# Fitting a nanobody to a DUF2958 protein

How does a binder grip a surface that is both oily and charged? This site, on a DUF2958 domain-containing protein from Tenacibaculum, mixes aromatic and aliphatic side chains with acidic ones. Covering hydrophobic groups releases water favorably, but burying a carboxylate is costly unless a partner replaces that water.

The target, possibly one domain of the protein: MELLTDTLRKRFQEIGRQDNTSDPIVIAKFFNPSGAGTWFATEYYPEDQVFYCYVTGLFEDEWGYTSLIEMKAYKSQFGLGIERDICFQEQRFSKIKEIHGE

The starting nanobody: EVQLQASGGGFVQPGGSLRLSCAASGSTPSLTAVGWFRQAPGKEREFVSAINVFRDEKSYYADSVKGRFTISRDNSKNTVYLQMNSLRAEDTATYYCAPGLLWLLGGEEGYWGQGTQVTVSS

The predicted pose of the binder on its target:
């Protein structure tokens, strides 16, 4: 599936960096259908093809960078890749923390 | 594409130290992180540590190794190190390094190489 659509590219560009707030807008959600891992992306760096994400369901819930190239190339031991949650609507990170905490 | 080689394992007494190295071979495209995991025979893969190598240098540690292990990067040699101090018998495992955090979840076997053996024994 297409992880980064043209609409999302434009939206990431419109919002830009969000290092001036502790409650950034989460623009896209990616997940591993084969197991653990959810990526809540707030920024995208087009020249590097890298997202800045809050990552949950792995070792620690933490902010970090994730490569679009890596996400596209990843295949689990079941042969499935990373997917985008097409039903996800852009929202503030604070709302995401409420849902994740449950 | 990117192949990482882990090295520096060996035999050490409890309380001792070792330093592992993870070096890239071949092309190094948009690498954002390097991580270490370990696996003992008959046990599941266990996350050990990771370092962000894109923009901000940030380190992550499993609770079991916090305060004892330190991950670092040598920018001039494109190498990541895992300094392991105060080693314990339960640290005995094969240690692997992987490109990016996704490969720490598990994937096709060829992505992380053979690893390096660490044995902590009296």
């Amino acid at each position: 599936m297409e992880l980064l659509t043209d609409t999302l590219r434009k939206r990431f560009q419109e919002i830009g960096r969000q290092d001036n707030t502790s409650d950034p807008i989460v623009i896209a959600k990616f997940f591993n259908p084969s197991g653990a891992g959810t990526w809540f992306a707030t920024e995208y760096y087009p020249e590097d093809q890298v997202f800045y994400c809050y990552v949950t369901g792995l070792f620690e819930d933490e902010w970090g960078y994730t490569s679009l190239i890596e996400m596209k190339a990843y295949k689990s031991q079941f042969g499935l890749g990373i997917e985008r949650d097409i039903c996800f609507q852009e929202q503030r990170f604070s709302k995401i923390k409420e849902i994740h905490g449950e | 594409e990117v192949q990482l080689q882990a090295s520096g394992g060996g035999f050490v007494q409890p309380g001792g130290s070792l330093r592992l190295s993870c070096a890239a071979s071949g092309s190094t495209p948009s690498l954002t992180a390097v991580g270490w995991f370990r696996q003992a025979p008959g046990k599941e893969r266990e996350f050990v540590s990771a370092i962000n190598v894109f923009r901000d240098e940030k380190s992550y540690y499993a609770d079991s190794v916090k305060g004892r292990f330190t991950i670092s990067r040598d920018n001039s040699k494109n190498t990541v190190y895992l300094q392991m101090n105060s080693l314990r018998a339960e640290d005995t495992a094969t240690y692997y390094c992987a490109p990016g955090l996704l490969w720490l979840l598990g994937g096709e076997e060829g992505y992380w190489g053979q690893g390096t053996q660490v044995t902590v024994s009296s």

All structures and outcomes here come from computation, and none from experiment. Numbering runs sequentially along each chain, not by an antibody scheme. Each candidate applies its swaps to the running best and is compared with it. Residues belong to the binder unless marked as the target's.

## 1. Histidine in CDR2

What follows from K58->H in CDR2, with G100->A and W103->I in CDR3?

Prediction: The swaps are expected to hurt. K58 forms a salt bridge with target E62, which a mostly neutral histidine would struggle to keep. No reliable pose emerges, however, so the cause stays uncertain.

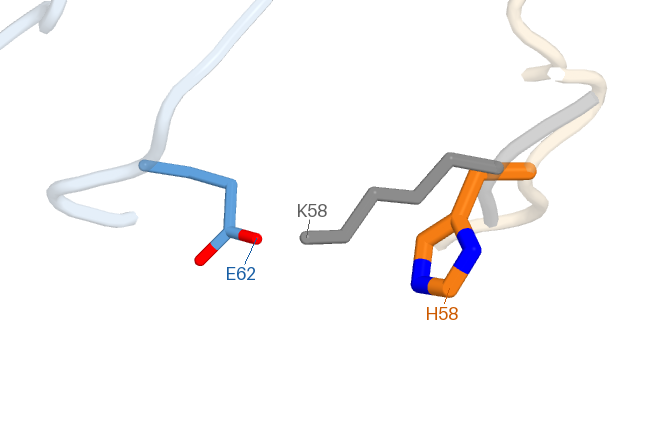
K58->H beside target E62, with the old side chain gray, the new one orange and target residues blue. These views use one predicted model apiece and draw its polar contacts as dashes; only those that persist from model to model count as bonds in the text.

## 2. Exchanging leucines

How does CDR3 take L101->F, L102->M and L105->F?

Prediction: Computed affinity hardly moves. F101 rests against target E70, but M102 gives up leucine's packing on target W39, E70, M71 and I82, and F105 leaves target W39 and L58. The contacts do not explain why these losses cost so little.

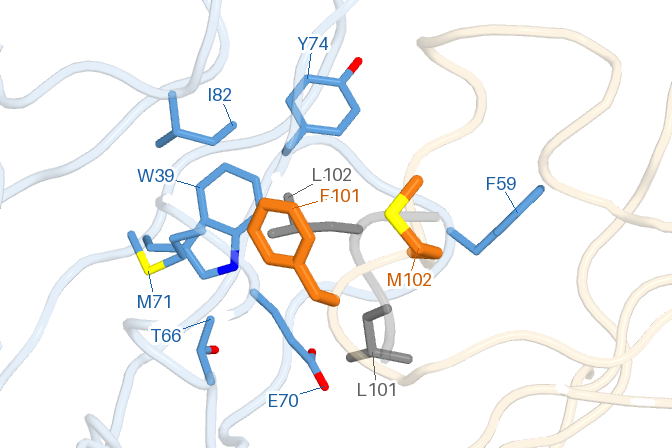
L102->M and L101->F near target W39, E70 and M71.

## 3. Proline in CDR3

What about F54->M in CDR2, with L102->I and L104->P?

Prediction: Predicted affinity falls sharply. Three hydrophobic contacts change together: F54 on target V50 and Y65, L102 on target W39, and L104 on target F59. Proline may also distort the loop, but there is no dependable pose to inspect.

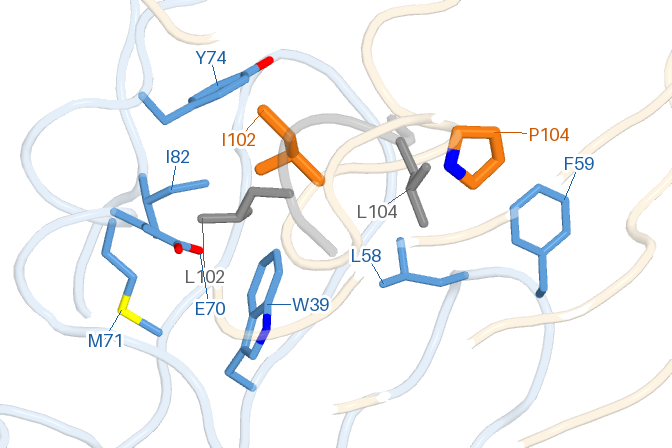
L102->I and L104->P near target W39, F59 and M71.

## 4. Larger side chains

Do S30->Q in CDR1, L105->M and G107->F matter?

Prediction: Modelled binding stays about level. Flexible M105 contacts target N32, W39 and Y74, and W103 reaches target F59, while L102 loses target W39 and E70. Gains and losses may cancel. Q30 only grazes the surface, and F107 finds no lasting partner.

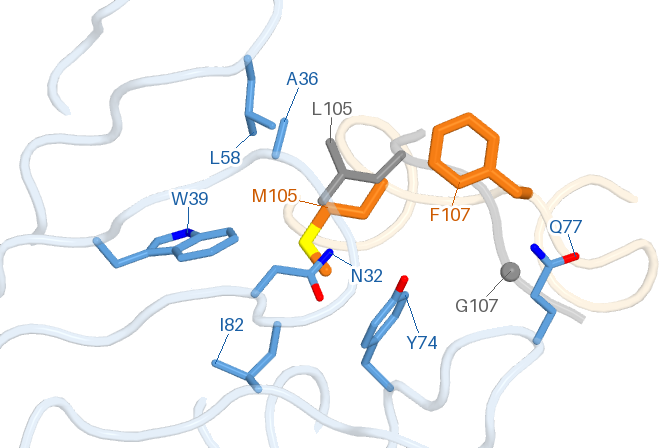
L105->M and G107->F near target N32, W39 and Y74.

## 5. Moving a glycine

What happens with W103->F, G106->L and E108->G?

Prediction: No clear change is expected. F103 gains packing on target E70 and Y74, and L106 on target W39, L58 and Y74, but L104 leaves target F59. The loop seems to trade one hydrophobic fit for another.

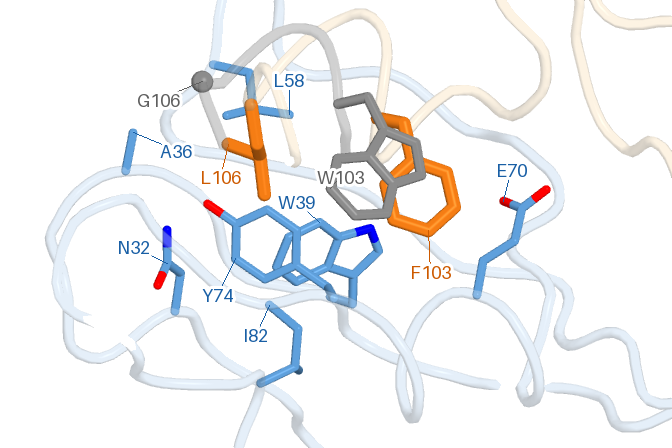
G106->L and W103->F near target W39, L58 and Y74.

## 6. Arginine and tyrosine

How do N52->R in CDR2 and L101->Y fare?

Prediction: The design is predicted to bind more tightly and becomes the running best. N52 has no stable partner, whereas the longer, positive R52 forms a salt bridge with target E62 and a hydrogen bond to target W63's backbone. Framework Y60 also bonds to that glutamate. Y101 lies against target V55 and L58, and its backbone bonds to target E70. Either swap could contribute.

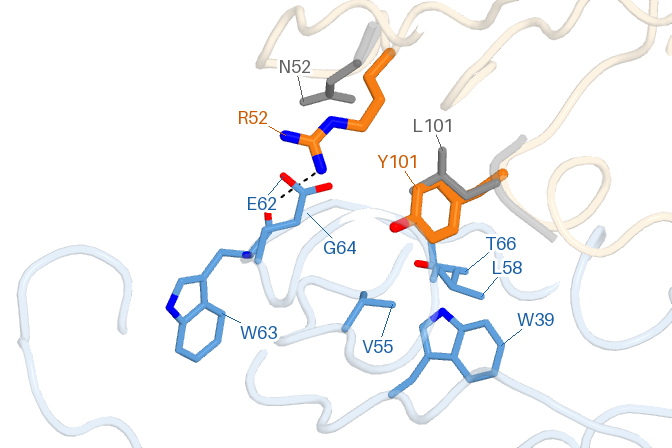
L101->Y and N52->R near target L58, E62 and W63.

## 7. Hydrophobic alternatives

Where do T32->L in CDR1, L104->I and L105->F lead?

Prediction: The predicted effect is strongly negative. T32 sits against target V50, Y65 and S67, while L32 keeps only V50, suggesting that leucine fits this strand surface poorly. Both CDR3 replacements add contacts, so more packing is no guarantee.

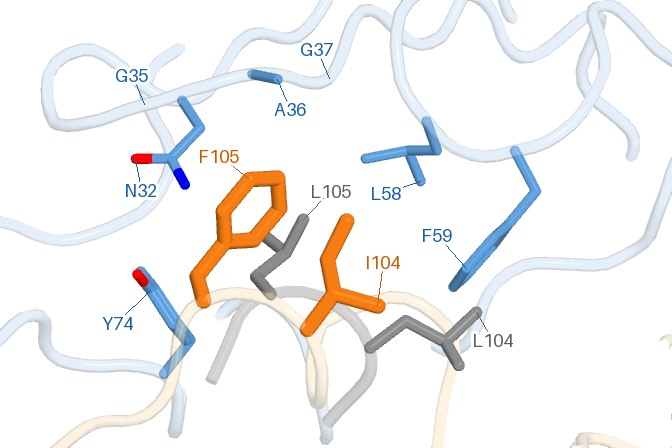
L105->F and L104->I near target A36, L58 and F59.

## 8. Changing CDR2's charge

What comes of F54->E, R55->M and L105->W?

Prediction: Much weaker binding is predicted, and no pose is trustworthy. E54 would replace a ring with a negative charge beside target D48. M55 removes a like charge near target R17, but cannot reproduce arginine's hydrogen bond to target Y45.

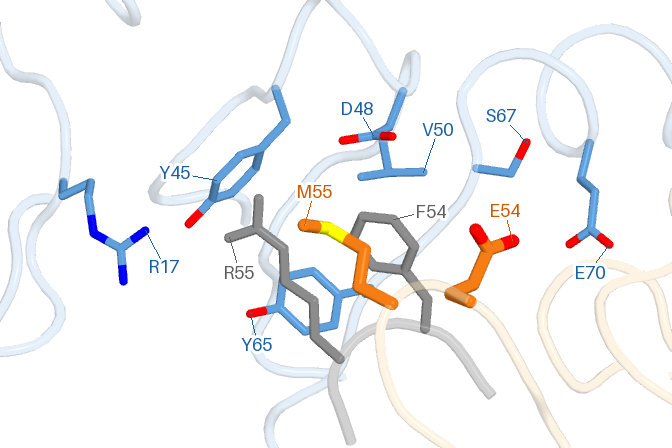
R55->M and F54->E near target R17, Y45 and D48.

## 9. Two loops together

Consider P29->S and T32->V in CDR1, with Y101->Q: which way does binding move?

Prediction: Predicted affinity rises, and all three swaps carry forward. Valine, shaped like threonine, keeps target V50, Y65 and S67 and adds T66. Q101 loses target V55 but retains the backbone bond to target E70, so that bond needs no ring. S29 merely brushes the surface. No single swap can claim the gain.

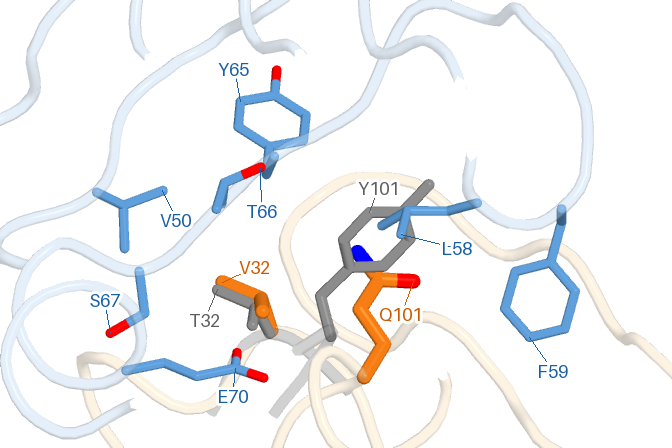
T32->V and Y101->Q near target V50, T66 and E70.

## 10. Same charges, longer reach

What do D56->E and K58->R in CDR2 do alongside G107->N?

Prediction: The predicted effect is negative. E56 still touches target Y65, and R58 keeps the salt bridges to target E60 and E62. N107 gains a bond to target K75's backbone as E108 loses its own, perhaps a poor exchange.

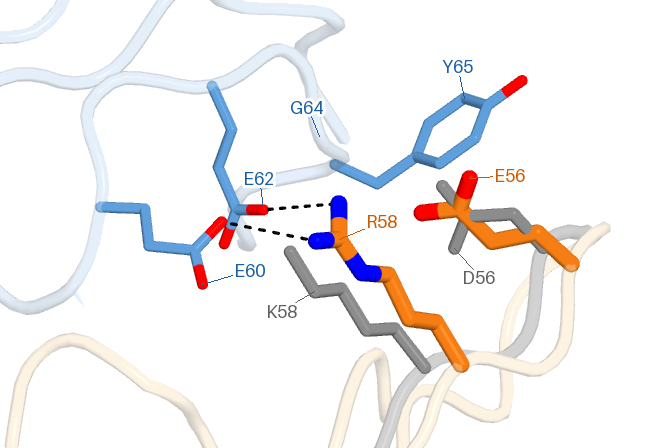
K58->R and D56->E near target E60, E62 and Y65.

## 11. A hydroxyl and two acids

How does the binder respond to F54->Y, E57->T and E109->G?

Prediction: These swaps are expected to help, giving a new running best. Y54 preserves the ring's packing on target D48, V50 and Y65 and adds a hydrogen bond to D48. Positions 57 and 109 make no persistent contact before or after, though removing two acids may ease repulsion from this acidic site.

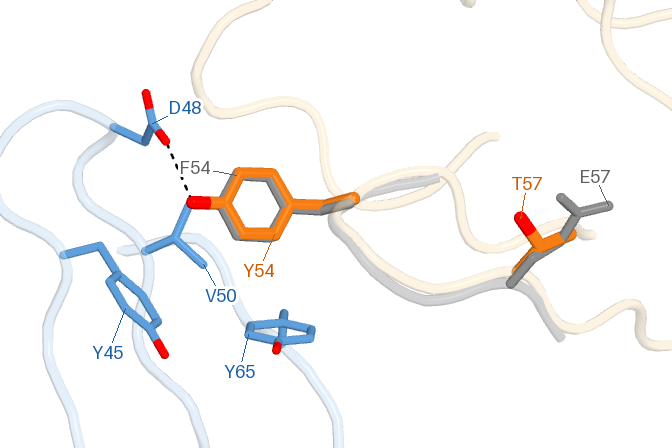
F54->Y and E57->T near target D48, V50 and Y65.

## 12. Along CDR3

What is the effect of L104->I, G106->E and G107->A?

Prediction: Predicted affinity falls. Position 104 leaves target F59, and the backbone bonds from 106 and 108 to target Y74 and K75 vanish. R52's salt bridge and R55's hydrogen bond go too, suggesting that a reshaped CDR3 shifts the whole binder.

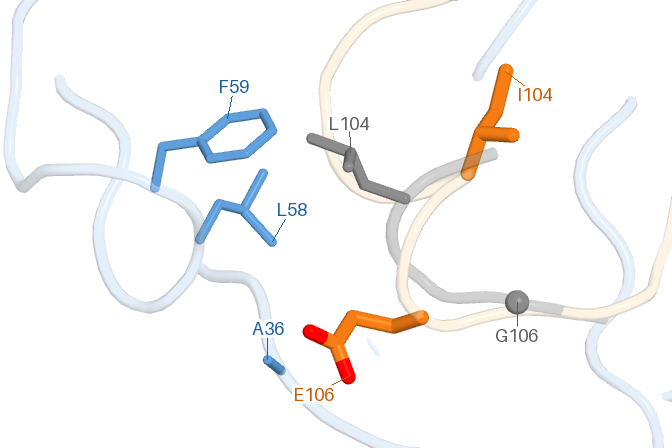
G106->E and L104->I near target A36, L58 and F59.

## 13. Opposite charges

What if Y54->R accompanies G100->E?

Prediction: The pair is expected to hurt badly. Arginine might pair with target D48, but it sacrifices the ring on target V50 and Y65. E100 would bring an acid near target E70. With no credible pose, both explanations remain conjecture.

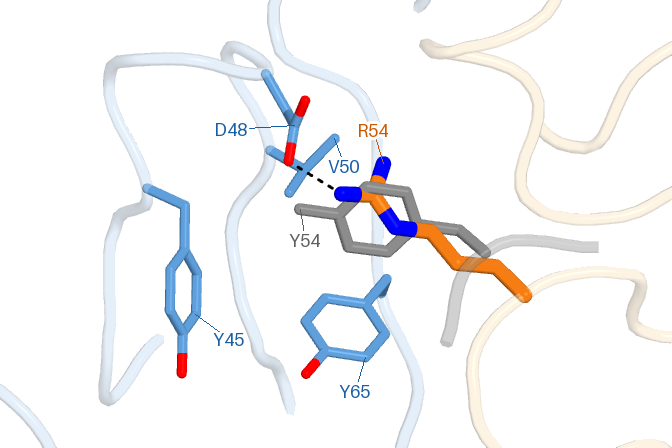
Y54->R near target D48, V50 and Y65.

## 14. Lysine and glutamate

How about R55->K with L104->E?

Prediction: This candidate is predicted to bind more weakly. Lysine keeps arginine's packing but loses its hydrogen bond to target Y45. E104 bonds to target F59's backbone, yet places a charge against hydrophobic side chains. G106 also loses its bond to target Y74.

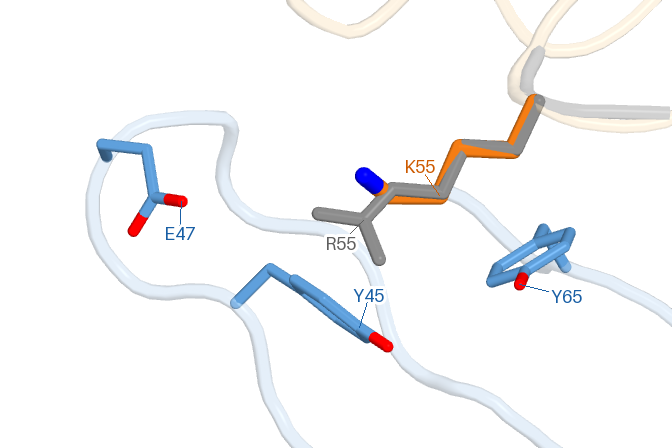
R55->K near target Y45, E47 and Y65.

## 15. Relocating a tyrosine

What results from Y54->F, G100->Y and L104->N?

Prediction: A steep fall in affinity is predicted. F54 cannot hydrogen-bond to target D48, N104 leaves target F59, and Y100 scarcely touches anything. R55 and Q101 lose their bonds to target Y45 and E70. Earlier running bests carry F54, so the CDR3 swaps probably share the blame.

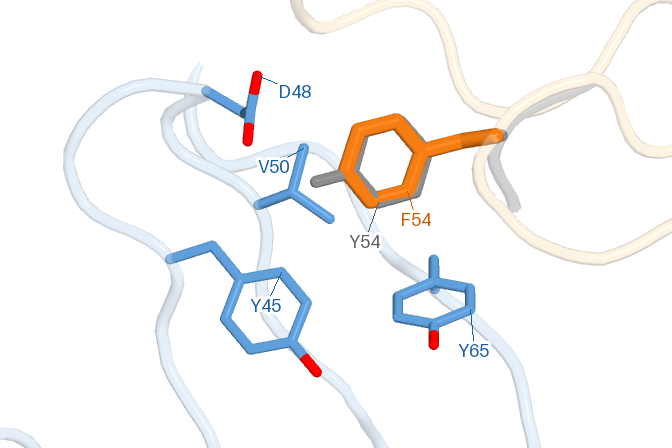
Y54->F near target Y45, D48 and V50.

## 16. Similar side chains

Does the model distinguish V32->T with R52->K?

Prediction: Expected binding is essentially unchanged. Threonine matches valine's contacts, suggesting that shape matters more than polarity here. K52 loses the bond to target W63's backbone but keeps the salt bridge to target E62.

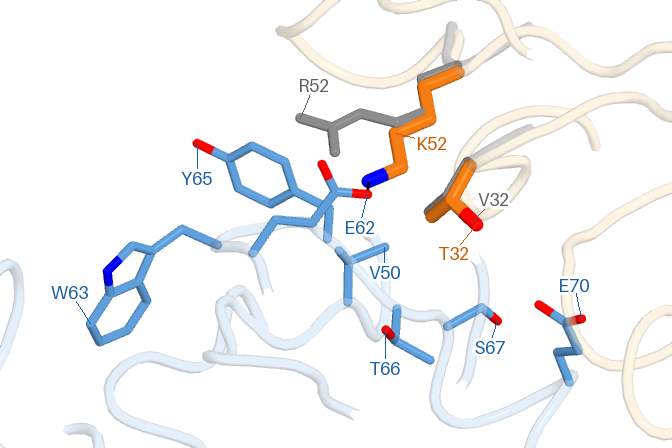
V32->T and R52->K near target V50, E62 and W63.

## 17. A different pairing

And R52->K with G107->T?

Prediction: The computed effect is negative. K52 again keeps target E62 and loses target W63, while T107 only skims target K75. Since the previous candidate tolerates K52, suspicion falls on threonine, whose branching may restrict the loop.

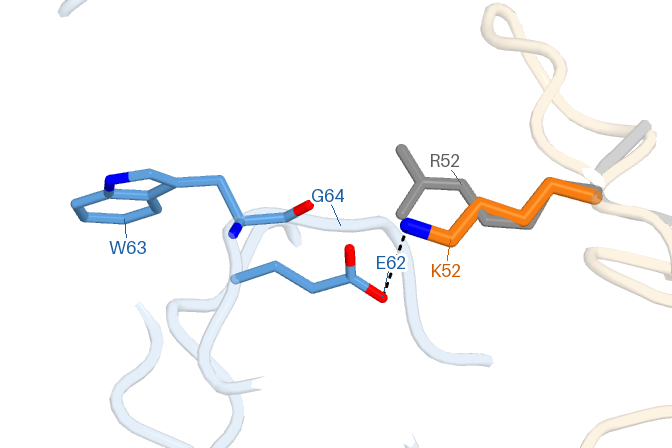
R52->K near target E62, W63 and G64.

## 18. At the margins

What do S30->L and G107->R bring?

Prediction: Modelled affinity falls a long way. L30 presses a hydrophobic group against target D48, and R107 hardly engages. Despite some new packing, V32 loses target T66, L102 loses target M71, and G106's bond to target Y74 breaks, hinting at a displaced fit.

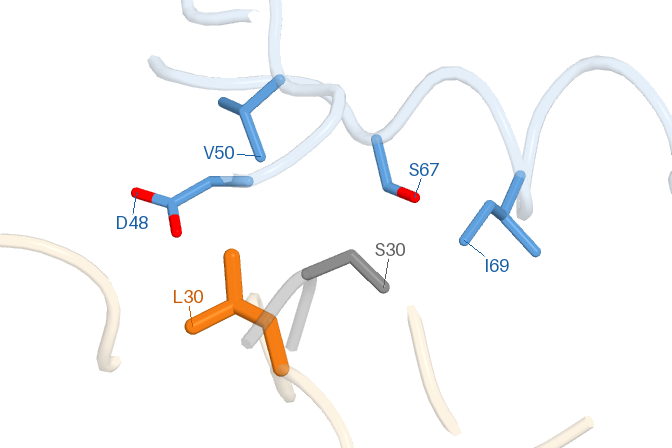
S30->L near target D48, V50 and S67.

## What the predictions favor

The overall best is candidate 11, predicted to bind far more tightly than the start, with a confidently modelled interface. It carries P29->S, T32->V, N52->R, F54->Y, E57->T, L101->Q and E109->G.

Its sequence: EVQLQASGGGFVQPGGSLRLSCAASGSTSSLVAVGWFRQAPGKEREFVSAIRVYRDTKSYYADSVKGRFTISRDNSKNTVYLQMNSLRAEDTATYYCAPGQLWLLGGEGGYWGQGTQVTVSS

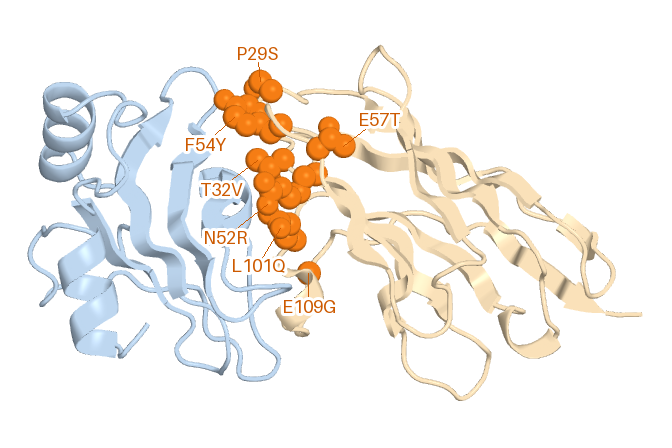
The final complex, with the target pale blue, the binder pale orange and side chains that differ from the start as orange spheres.

Because the swaps come in groups, each position's preference is an inference. Around target V50 and Y65, the predictions favor compact valine or threonine at 32 and an aromatic ring at 54, preferably tyrosine to bond with target D48. Arginine at 55 supplies a hydrogen bond to target Y45. Positive side chains at 52 and 58 meet target E62, with K58 also reaching target E60 and framework Y60 adding a hydrogen bond.

Target F59 takes hydrophobic cover from F47, Y60, W103 and L104. L102 lies on target W39 and M71, and L105 on target L58 and Y74. CDR3's backbone bonds to target E70, Y74 and K75, and glycines at 106 and 107 may ease that fit, although some candidates tolerate replacements.

The predictions discourage leucine at 32, losing the ring at 54, and replacing G100 or L104. Above all, they caution against adding new contacts at the expense of the existing hydrogen bonds.